A binder for this site has to satisfy two kinds of surface at once. The target offers a greasy patch built from L40, L48, A52, L53 and L57, and rings it with charge: the acids E46, D96 and E114, and the arginines R59, R64 and R98. Small polar residues, S55 and S63, sit between them, and G56 leaves a spot with no side chain at all. Grease must meet grease, charge must meet its opposite, and nothing should crowd the places where the two chains run close.

The target is a SnoaL-like protein from Actinomycetes, and the sequence may be one domain of it. The binder is a 70-residue minibinder. Structures and binding changes alike are computed: a structure prediction model scores each interface, and nothing is measured in the lab.

Target sequence: MNCLHRLMVSHHDHLADWLSEGKPGSFQAFLDAHDPDFSLVTVPGELLDLAALRSGLSRGGGSRPGLRIRISDMTHLIPGVCQFREQHEVDNRVVDMRIVTAVVRDGRVLGLQETARPVAED

Starting binder sequence: MLEDYVRRLEDFLRRHGVPYTEEQARGLAKIFMDHDDFDPDSVKFALHVNGFRARLSDEELMEMVREVQR

In the starting model, the binder's helix 3 lies over the greasy patch, with F45 at its center. K44 and R55 pair with the target's E46, R53 pairs with D96, and the loop before helix 3 runs along R59. This design is the first reference. Each variant is compared with the current reference, and replaces it only if it is predicted to bind better.

Variant 1: S to G at position 42

Position 42 lies in the first turn of the binder's helix 3, facing the target. What follows from removing its small polar side chain?

Prediction: the variant strongly outperforms the reference in silico, so G42 is carried forward. S42 makes only slight contact with the target's S55, G56 and R59, and G42 makes similarly light contact with A52, S55 and G56. The larger changes are nearby. The side chain of H35 moves its hydrogen bond from the backbone of R59 to that of S55, D39 gains a hydrogen bond to S55, and D41 now packs against L48. In exchange, I31 loses S63 and the backbone of D36 loses its hydrogen bond to R59. A likely reason is size: with no side chain at 42, the neighboring residues can settle differently against the target.

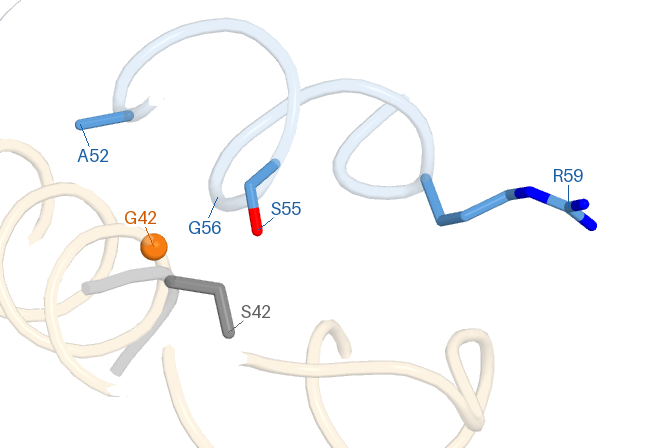
S to G at position 42, with the old side chain in gray, the new one in orange and the target's A52, S55, G56 and R59 in blue. Each close-up shows one of several predicted models, with close polar atoms joined by dashes; some don't hold up in repeat predictions, and the text doesn't count them.

Variant 2: F to I at position 45

F45 sits in the middle of helix 3, pointing into the greasy patch. Does the site need an aromatic ring here, or will a smaller branched side chain do?

Prediction: the mutation is tolerated, with no real change in predicted binding, and the reference keeps F45. The ring packs against the target's L40, L48, A52, L53 and L57. I45 gives up L40, picks up G56 and keeps the rest. Elsewhere, the hydrogen bonds from H35 and D39 to S55 disappear, though H35 regains the backbone of R59. The simplest inference is that both side chains are nonpolar, and the patch accepts either.

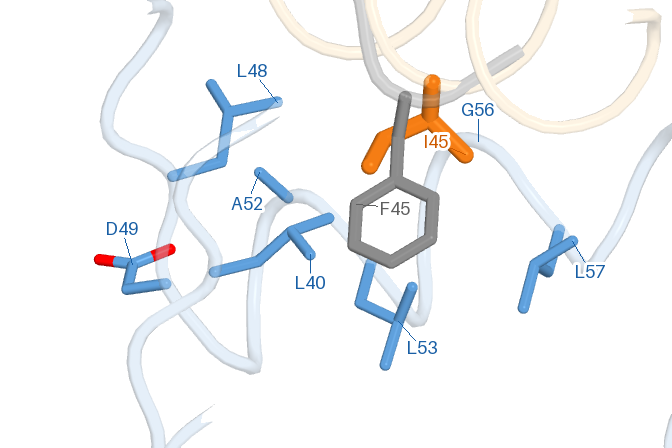
F to I at position 45, with the target's L40, L48, D49, A52, L53, G56 and L57.

Variant 3: N to H at position 50

Position 50 is near the end of helix 3, beside the target's S63 and R64. What does a larger, ring-shaped polar side chain do there?

Prediction: the variant is expected to bind better, by a clear margin, and H50 joins the reference. N50 has only a light touch on R64. H50 forms a hydrogen bond to S63 and packs against both S63 and R64. I31 also packs on R59 and S63 in this model, while H35 returns its hydrogen bond to the backbone of R59. The gain plausibly comes from reach, since the longer side chain fills space that N50 leaves open and still offers a polar group to a polar neighbor.

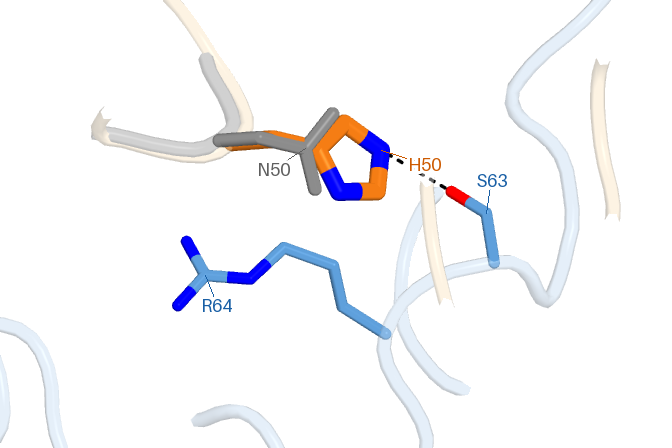
N to H at position 50, with the target's S63 and R64.

Variant 4: F to L at position 38 and H to F at position 50

F38 is in the loop before helix 3, and H50 is the residue just introduced. What happens when the first loses its ring and the second loses its polarity?

Prediction: the pair performs about as well as the reference in silico, and neither mutation is kept. F38 packs against the target's R59, whereas L38 shifts to slight contact with S55 and G56. F50 still packs on S63 and R64 but has no hydrogen bond to S63. I31 loses R59 and G60, the backbone of D36 loses its bond to R59, and the binder's R53 comes close to R98, which carries the same charge. These losses do not show up in the outcome, and the contacts do not say why. Nor can the two mutations be judged separately here.

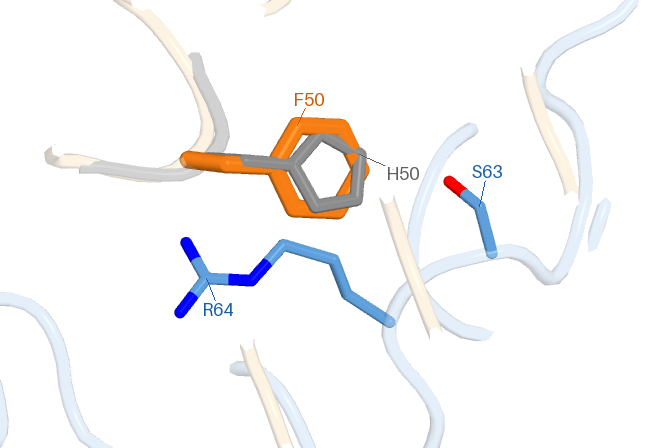
H to F at position 50, with the target's S63 and R64.

Variant 5: A to H at position 46 and R to Y at position 55

A46 is in helix 3 next to F45, close to the target's G56. R55 is in the loop after the helix, paired with the target's E46. How does the interface respond to a ring at each place?

Prediction: the combination is strongly damaging, and the reference stands. On paper, H46 gains a good deal: its side chain hydrogen-bonds to the backbone of G56 and packs on G56 and R59, where A46 has only slight contact. Y55 trades the salt bridge with the target's E46 for packing on P44. Meanwhile F45 loses A52 and V49 loses L57. A cautious inference is that the new polar contacts come at the expense of greasy packing. This variant alone cannot say which mutation does the harm.

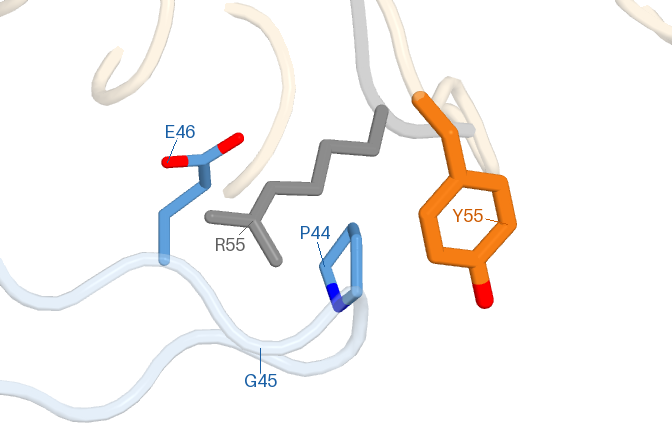
R to Y at position 55, with the target's P44, G45 and E46.

Variant 6: F to M at position 45

Position 45 again, at the center of the greasy patch. Can a long, flexible side chain stand in for the ring?

Prediction: the effect is neutral, and F45 stays in the reference. M45 keeps every target contact that F45 has, namely L40, L48, A52, L53 and L57, and adds G56. Like I45, it is nonpolar, which is probably what matters most here.

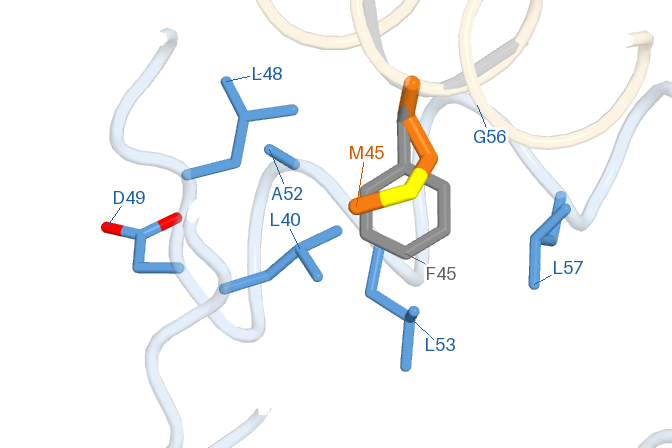
F to M at position 45, with the target's L40, L48, D49, A52, L53, G56 and L57.

Variant 7: R to Y at position 55

This is one half of variant 5, tested alone in the same reference. Does replacing R55 account for that result?

Prediction: no. On its own the mutation is tolerated, with predicted binding about unchanged, and R55 remains. Y55 loses the salt bridge with the target's E46 but still packs on that residue, which may be enough to compensate. The comparison shifts suspicion to H46, acting either alone or together with Y55.

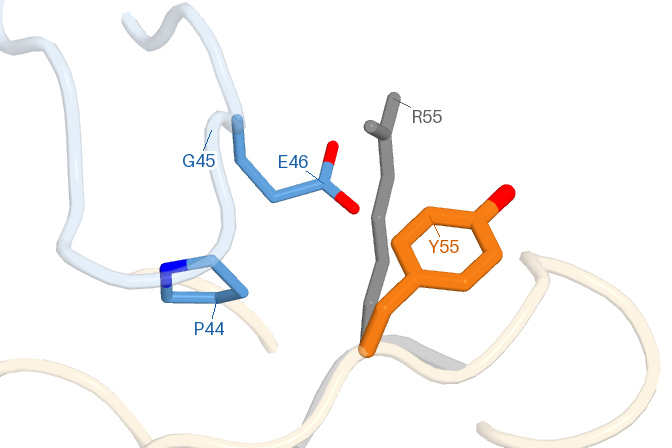
R to Y at position 55, with the target's P44, G45 and E46.

Variant 8: K to R at position 44 and A to L at position 46

K44 lies in helix 3 and pairs with the target's E46. A46 is two residues further along, near G56. What do a different positive charge and a larger greasy side chain bring?

Prediction: the pair is advantageous, by a clear margin, and both R44 and L46 enter the reference. R44 repeats the contacts of K44, packing on the target's E46 and L48 and keeping the salt bridge with E46. L46 packs properly on G56, where A46 has only slight contact. R55 gains P44 but loses its salt bridge with E46, and F45 loses L57. The added nonpolar contact at 46 is a reasonable partial explanation, but the mutations arrive together and the credit cannot be divided.

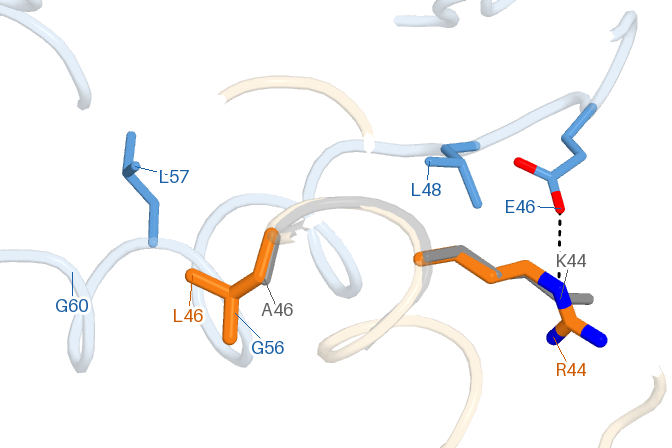
K to R at position 44 and A to L at position 46, with the target's E46, L48, G56, L57 and G60.

Variant 9: R to F at position 53 and R to V at position 55

Both arginines sit in the loop after helix 3, near the target's acids. Can the interface do without their charge?

Prediction: it appears so, since the variant roughly matches the reference in silico, though it does not replace it. R53 packs on V43 and A116 and forms a salt bridge with D96. F53 keeps that packing and adds R98, but loses the salt bridge. V55 holds on to P44 and lets go of the target's E46. F45 gains the target's F38 and L57, and H48 gains a hydrogen bond to E114. Nonpolar packing may be making up for the lost charge pairing.

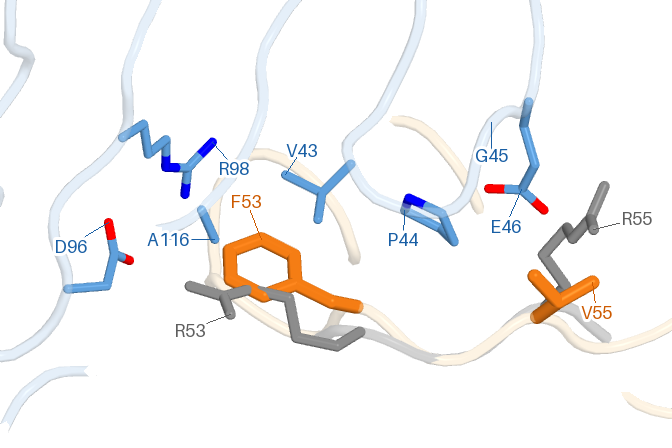
R to F at position 53 and R to V at position 55, with the target's V43, P44, G45, E46, D96, R98 and A116.

Variant 10: L to E at position 46

L46, now in the reference, faces the target's G56, with R59 close by. Is a negative charge a better match for that arginine?

Prediction: the variant is expected to bind worse. The binder's E46 does form a salt bridge with R59 and still packs on G56. Yet the backbone of D36 loses its hydrogen bond to R59, and V49 loses both L19 and L57, although F45 regains L57. One inference covers both H46 and E46: a polar or charged side chain here disturbs a largely greasy contact, and its new polar partner does not repay the cost.

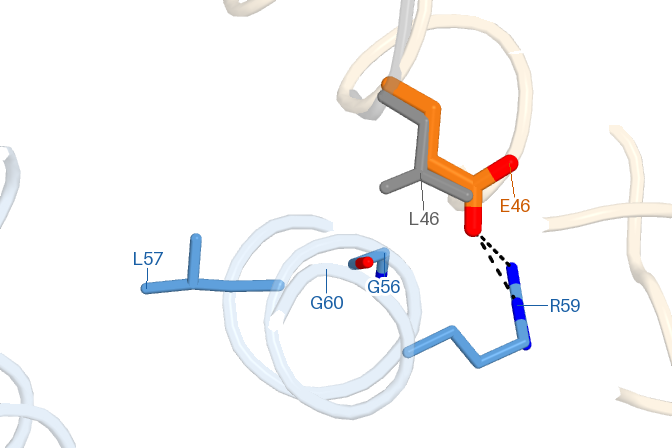
L to E at position 46, with the target's G56, L57, R59 and G60.

Variant 11: G to Y at position 27 and D to N at position 36

G27 lies in helix 2, lightly touching the target's S63. D36 is in the loop, where its backbone bonds to R59. What happens with a large ring at the first and no charge at the second?

Prediction: the pair is damaging. Y27 packs on P65, and N36 keeps the backbone hydrogen bond to R59. Around them, E23 swaps its salt bridge from R64 to R93 and loses V90, while I31 loses G60. D41 gains A52 and F45 gains L57. The bulk of Y27 may be pushing helix 2 out of place, but the mutations are not tested apart, so the cause stays open.

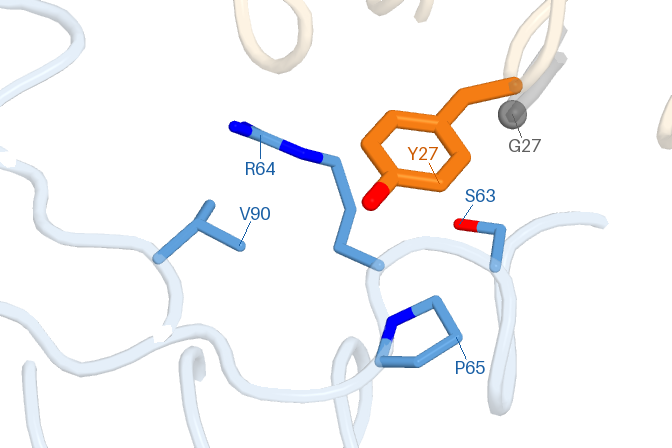
G to Y at position 27, with the target's S63, R64, P65 and V90.

Variant 12: G to R at position 42

G42 comes from variant 1. What does a long, positively charged side chain do at the same place?

Prediction: the effect is strongly negative. R42 gains a hydrogen bond to S55 and packs on S55, G56 and R59, but it brings its positive charge close to that of R59. D39 loses its hydrogen bond to S55, the backbone of D36 loses R59, and V49 loses L57, while F45 gains G56 and L57. Size and like charge are the probable problems, and the first agrees with the result of taking S42 down to G.

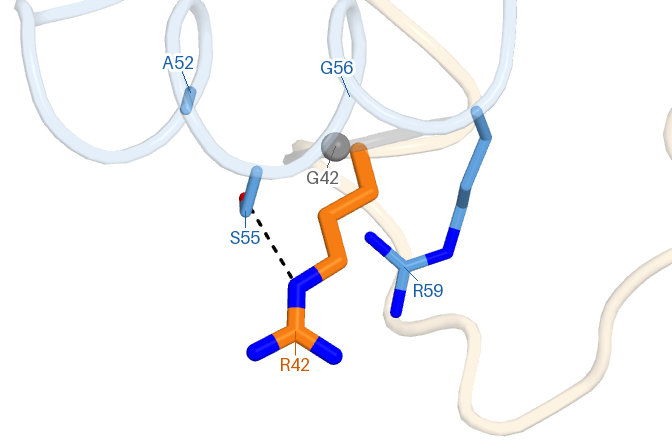
G to R at position 42, with the target's A52, S55, G56 and R59.

Variant 13: I to V at position 31

I31 is in helix 2, packed on the target's R59, G60 and S63. Does trimming it matter?

Prediction: hardly; the mutation is tolerated and the reference keeps I31. V31 retains R59 but loses G60 and S63. The remaining nonpolar contact seems sufficient.

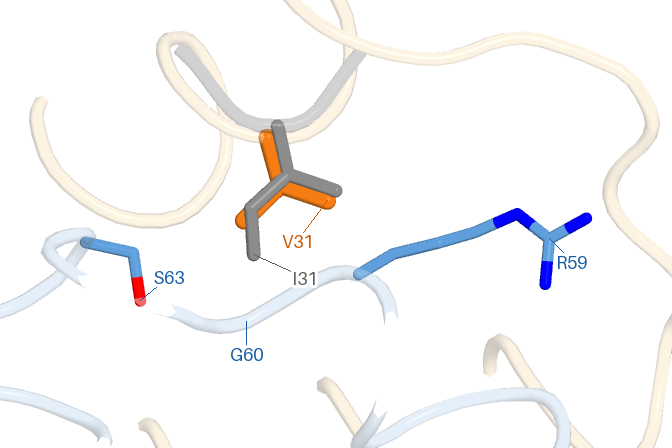
I to V at position 31, with the target's R59, G60 and S63.

Variant 14: R to Q at position 55

In the current reference, R55 packs on the target's P44 and E46 without a salt bridge. What does a neutral polar side chain do instead?

Prediction: binding is modelled as about equal, and R55 stays. Q55 keeps both packing contacts, and its side chain adds a hydrogen bond to the backbone of P44. With Y55 also tolerated, this loop position looks undemanding.

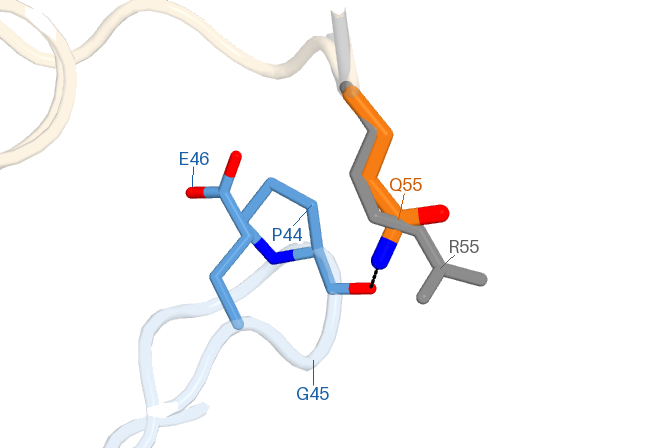
R to Q at position 55, with the target's P44, G45 and E46.

Variant 15: D to N at position 39

D39, in the loop just before helix 3, hydrogen-bonds to the target's S55. Is its charge needed?

Prediction: apparently not, as the variant comes out level with the reference, which keeps D39. N39 makes the same hydrogen bond to S55, and F45 gains L57. S55 is itself uncharged, so a neutral polar partner plausibly serves as well.

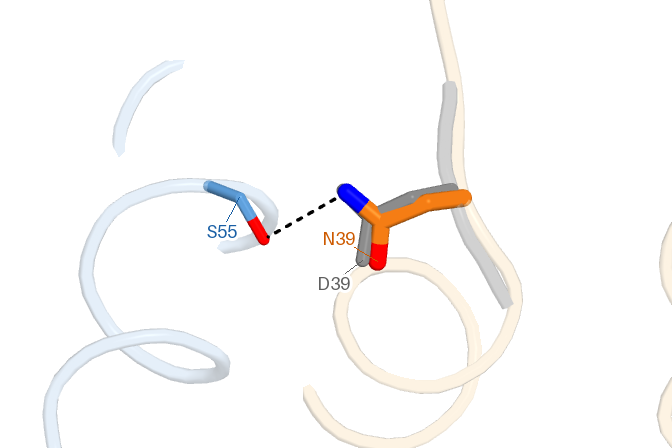
D to N at position 39, with the target's S55.

Variant 16: F to I at position 45

This repeats variant 2, now with H50, R44 and L46 in place. Does the new setting change the answer?

Prediction: it does not; the mutation is again tolerated without benefit. I45 loses L40, keeps L48, A52 and L53, and gains G56 and L57, while R55 loses P44. One greasy side chain again substitutes for another.

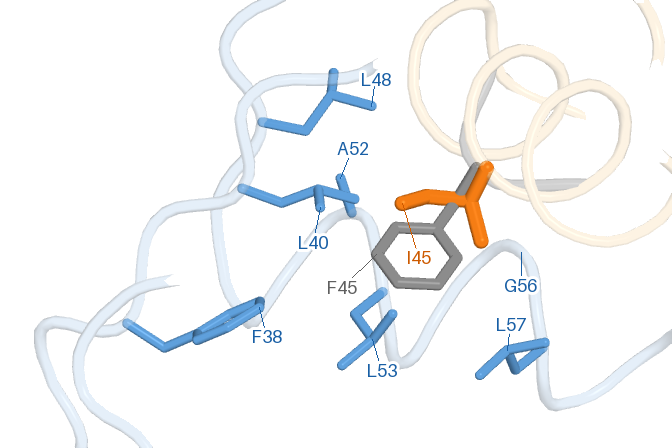
F to I at position 45, with the target's F38, L40, L48, A52, L53, G56 and L57.

Variant 17: F to L at position 38

F38 packs on the target's R59. Tested by itself, does the ring matter?

Prediction: little changes, and the reference keeps F38. L38 also packs on R59. D37 gains a salt bridge with R59, D41 gains A52 and F45 gains L57, while the backbone of D36 loses its bond to R59. Nonpolar contact, with or without a ring, seems adequate.

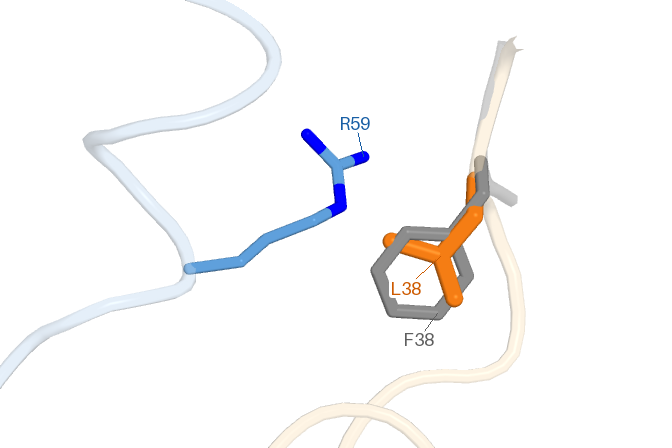
F to L at position 38, with the target's R59.

The best design overall is therefore the reference carrying G42, R44, L46 and H50. It is predicted to bind far better than the starting design, and its modelled interface is confident.

Final binder sequence: MLEDYVRRLEDFLRRHGVPYTEEQARGLAKIFMDHDDFDPDGVRFLLHVHGFRARLSDEELMEMVREVQR

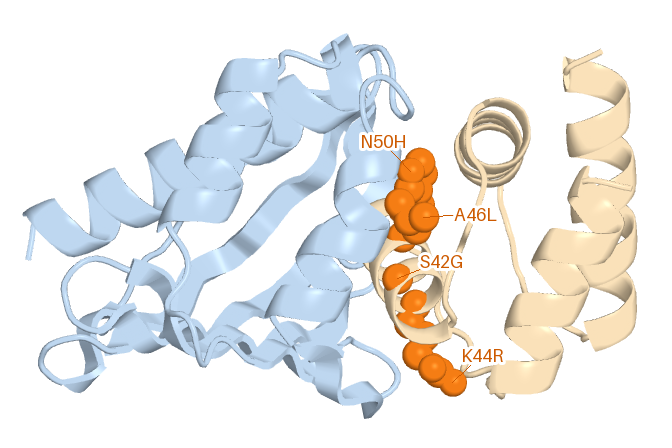
The whole final complex, with the target in pale blue, the binder in pale orange and the side chains that differ from the start as orange spheres.

What does this target want from a binder? The predictions favor a helix laid across the greasy patch, with a nonpolar side chain at position 45; F, I and M all serve. Position 46, facing G56, favors a nonpolar side chain too. E is predicted to be worse than L there, and H is implicated in a large loss, though L's advantage over A is seen only alongside R44.

Position 42 calls for the smallest residue. G is predicted to be much better than S, and R much worse, so bulk should be avoided there, and positive charge near R59 is a further risk. Position 50 favors a side chain long enough to reach S63 and R64. H is predicted to beat N, while F matches H only in a variant that also changes position 38.

Around the edge, the demands are looser. Positions 31 and 38 need only modest nonpolar contact with R59, and position 39 needs a polar group for S55, charged or not. Position 55 accepts R, Y or Q, and the salt bridges made by R53 and R55 seem replaceable by packing. A positive charge at 44 suits the target's E46, but nothing else is tried there. H48 bonds to R98 in the final model and is never varied, so its importance is unknown. Bulk at position 27 is best treated with caution, since Y appears there only in a damaging pair.

The broader lesson is that a new hydrogen bond or salt bridge is not a gain in itself. H46, E46 and R42 all add polar contacts, and every variant containing one of them is predicted to bind worse.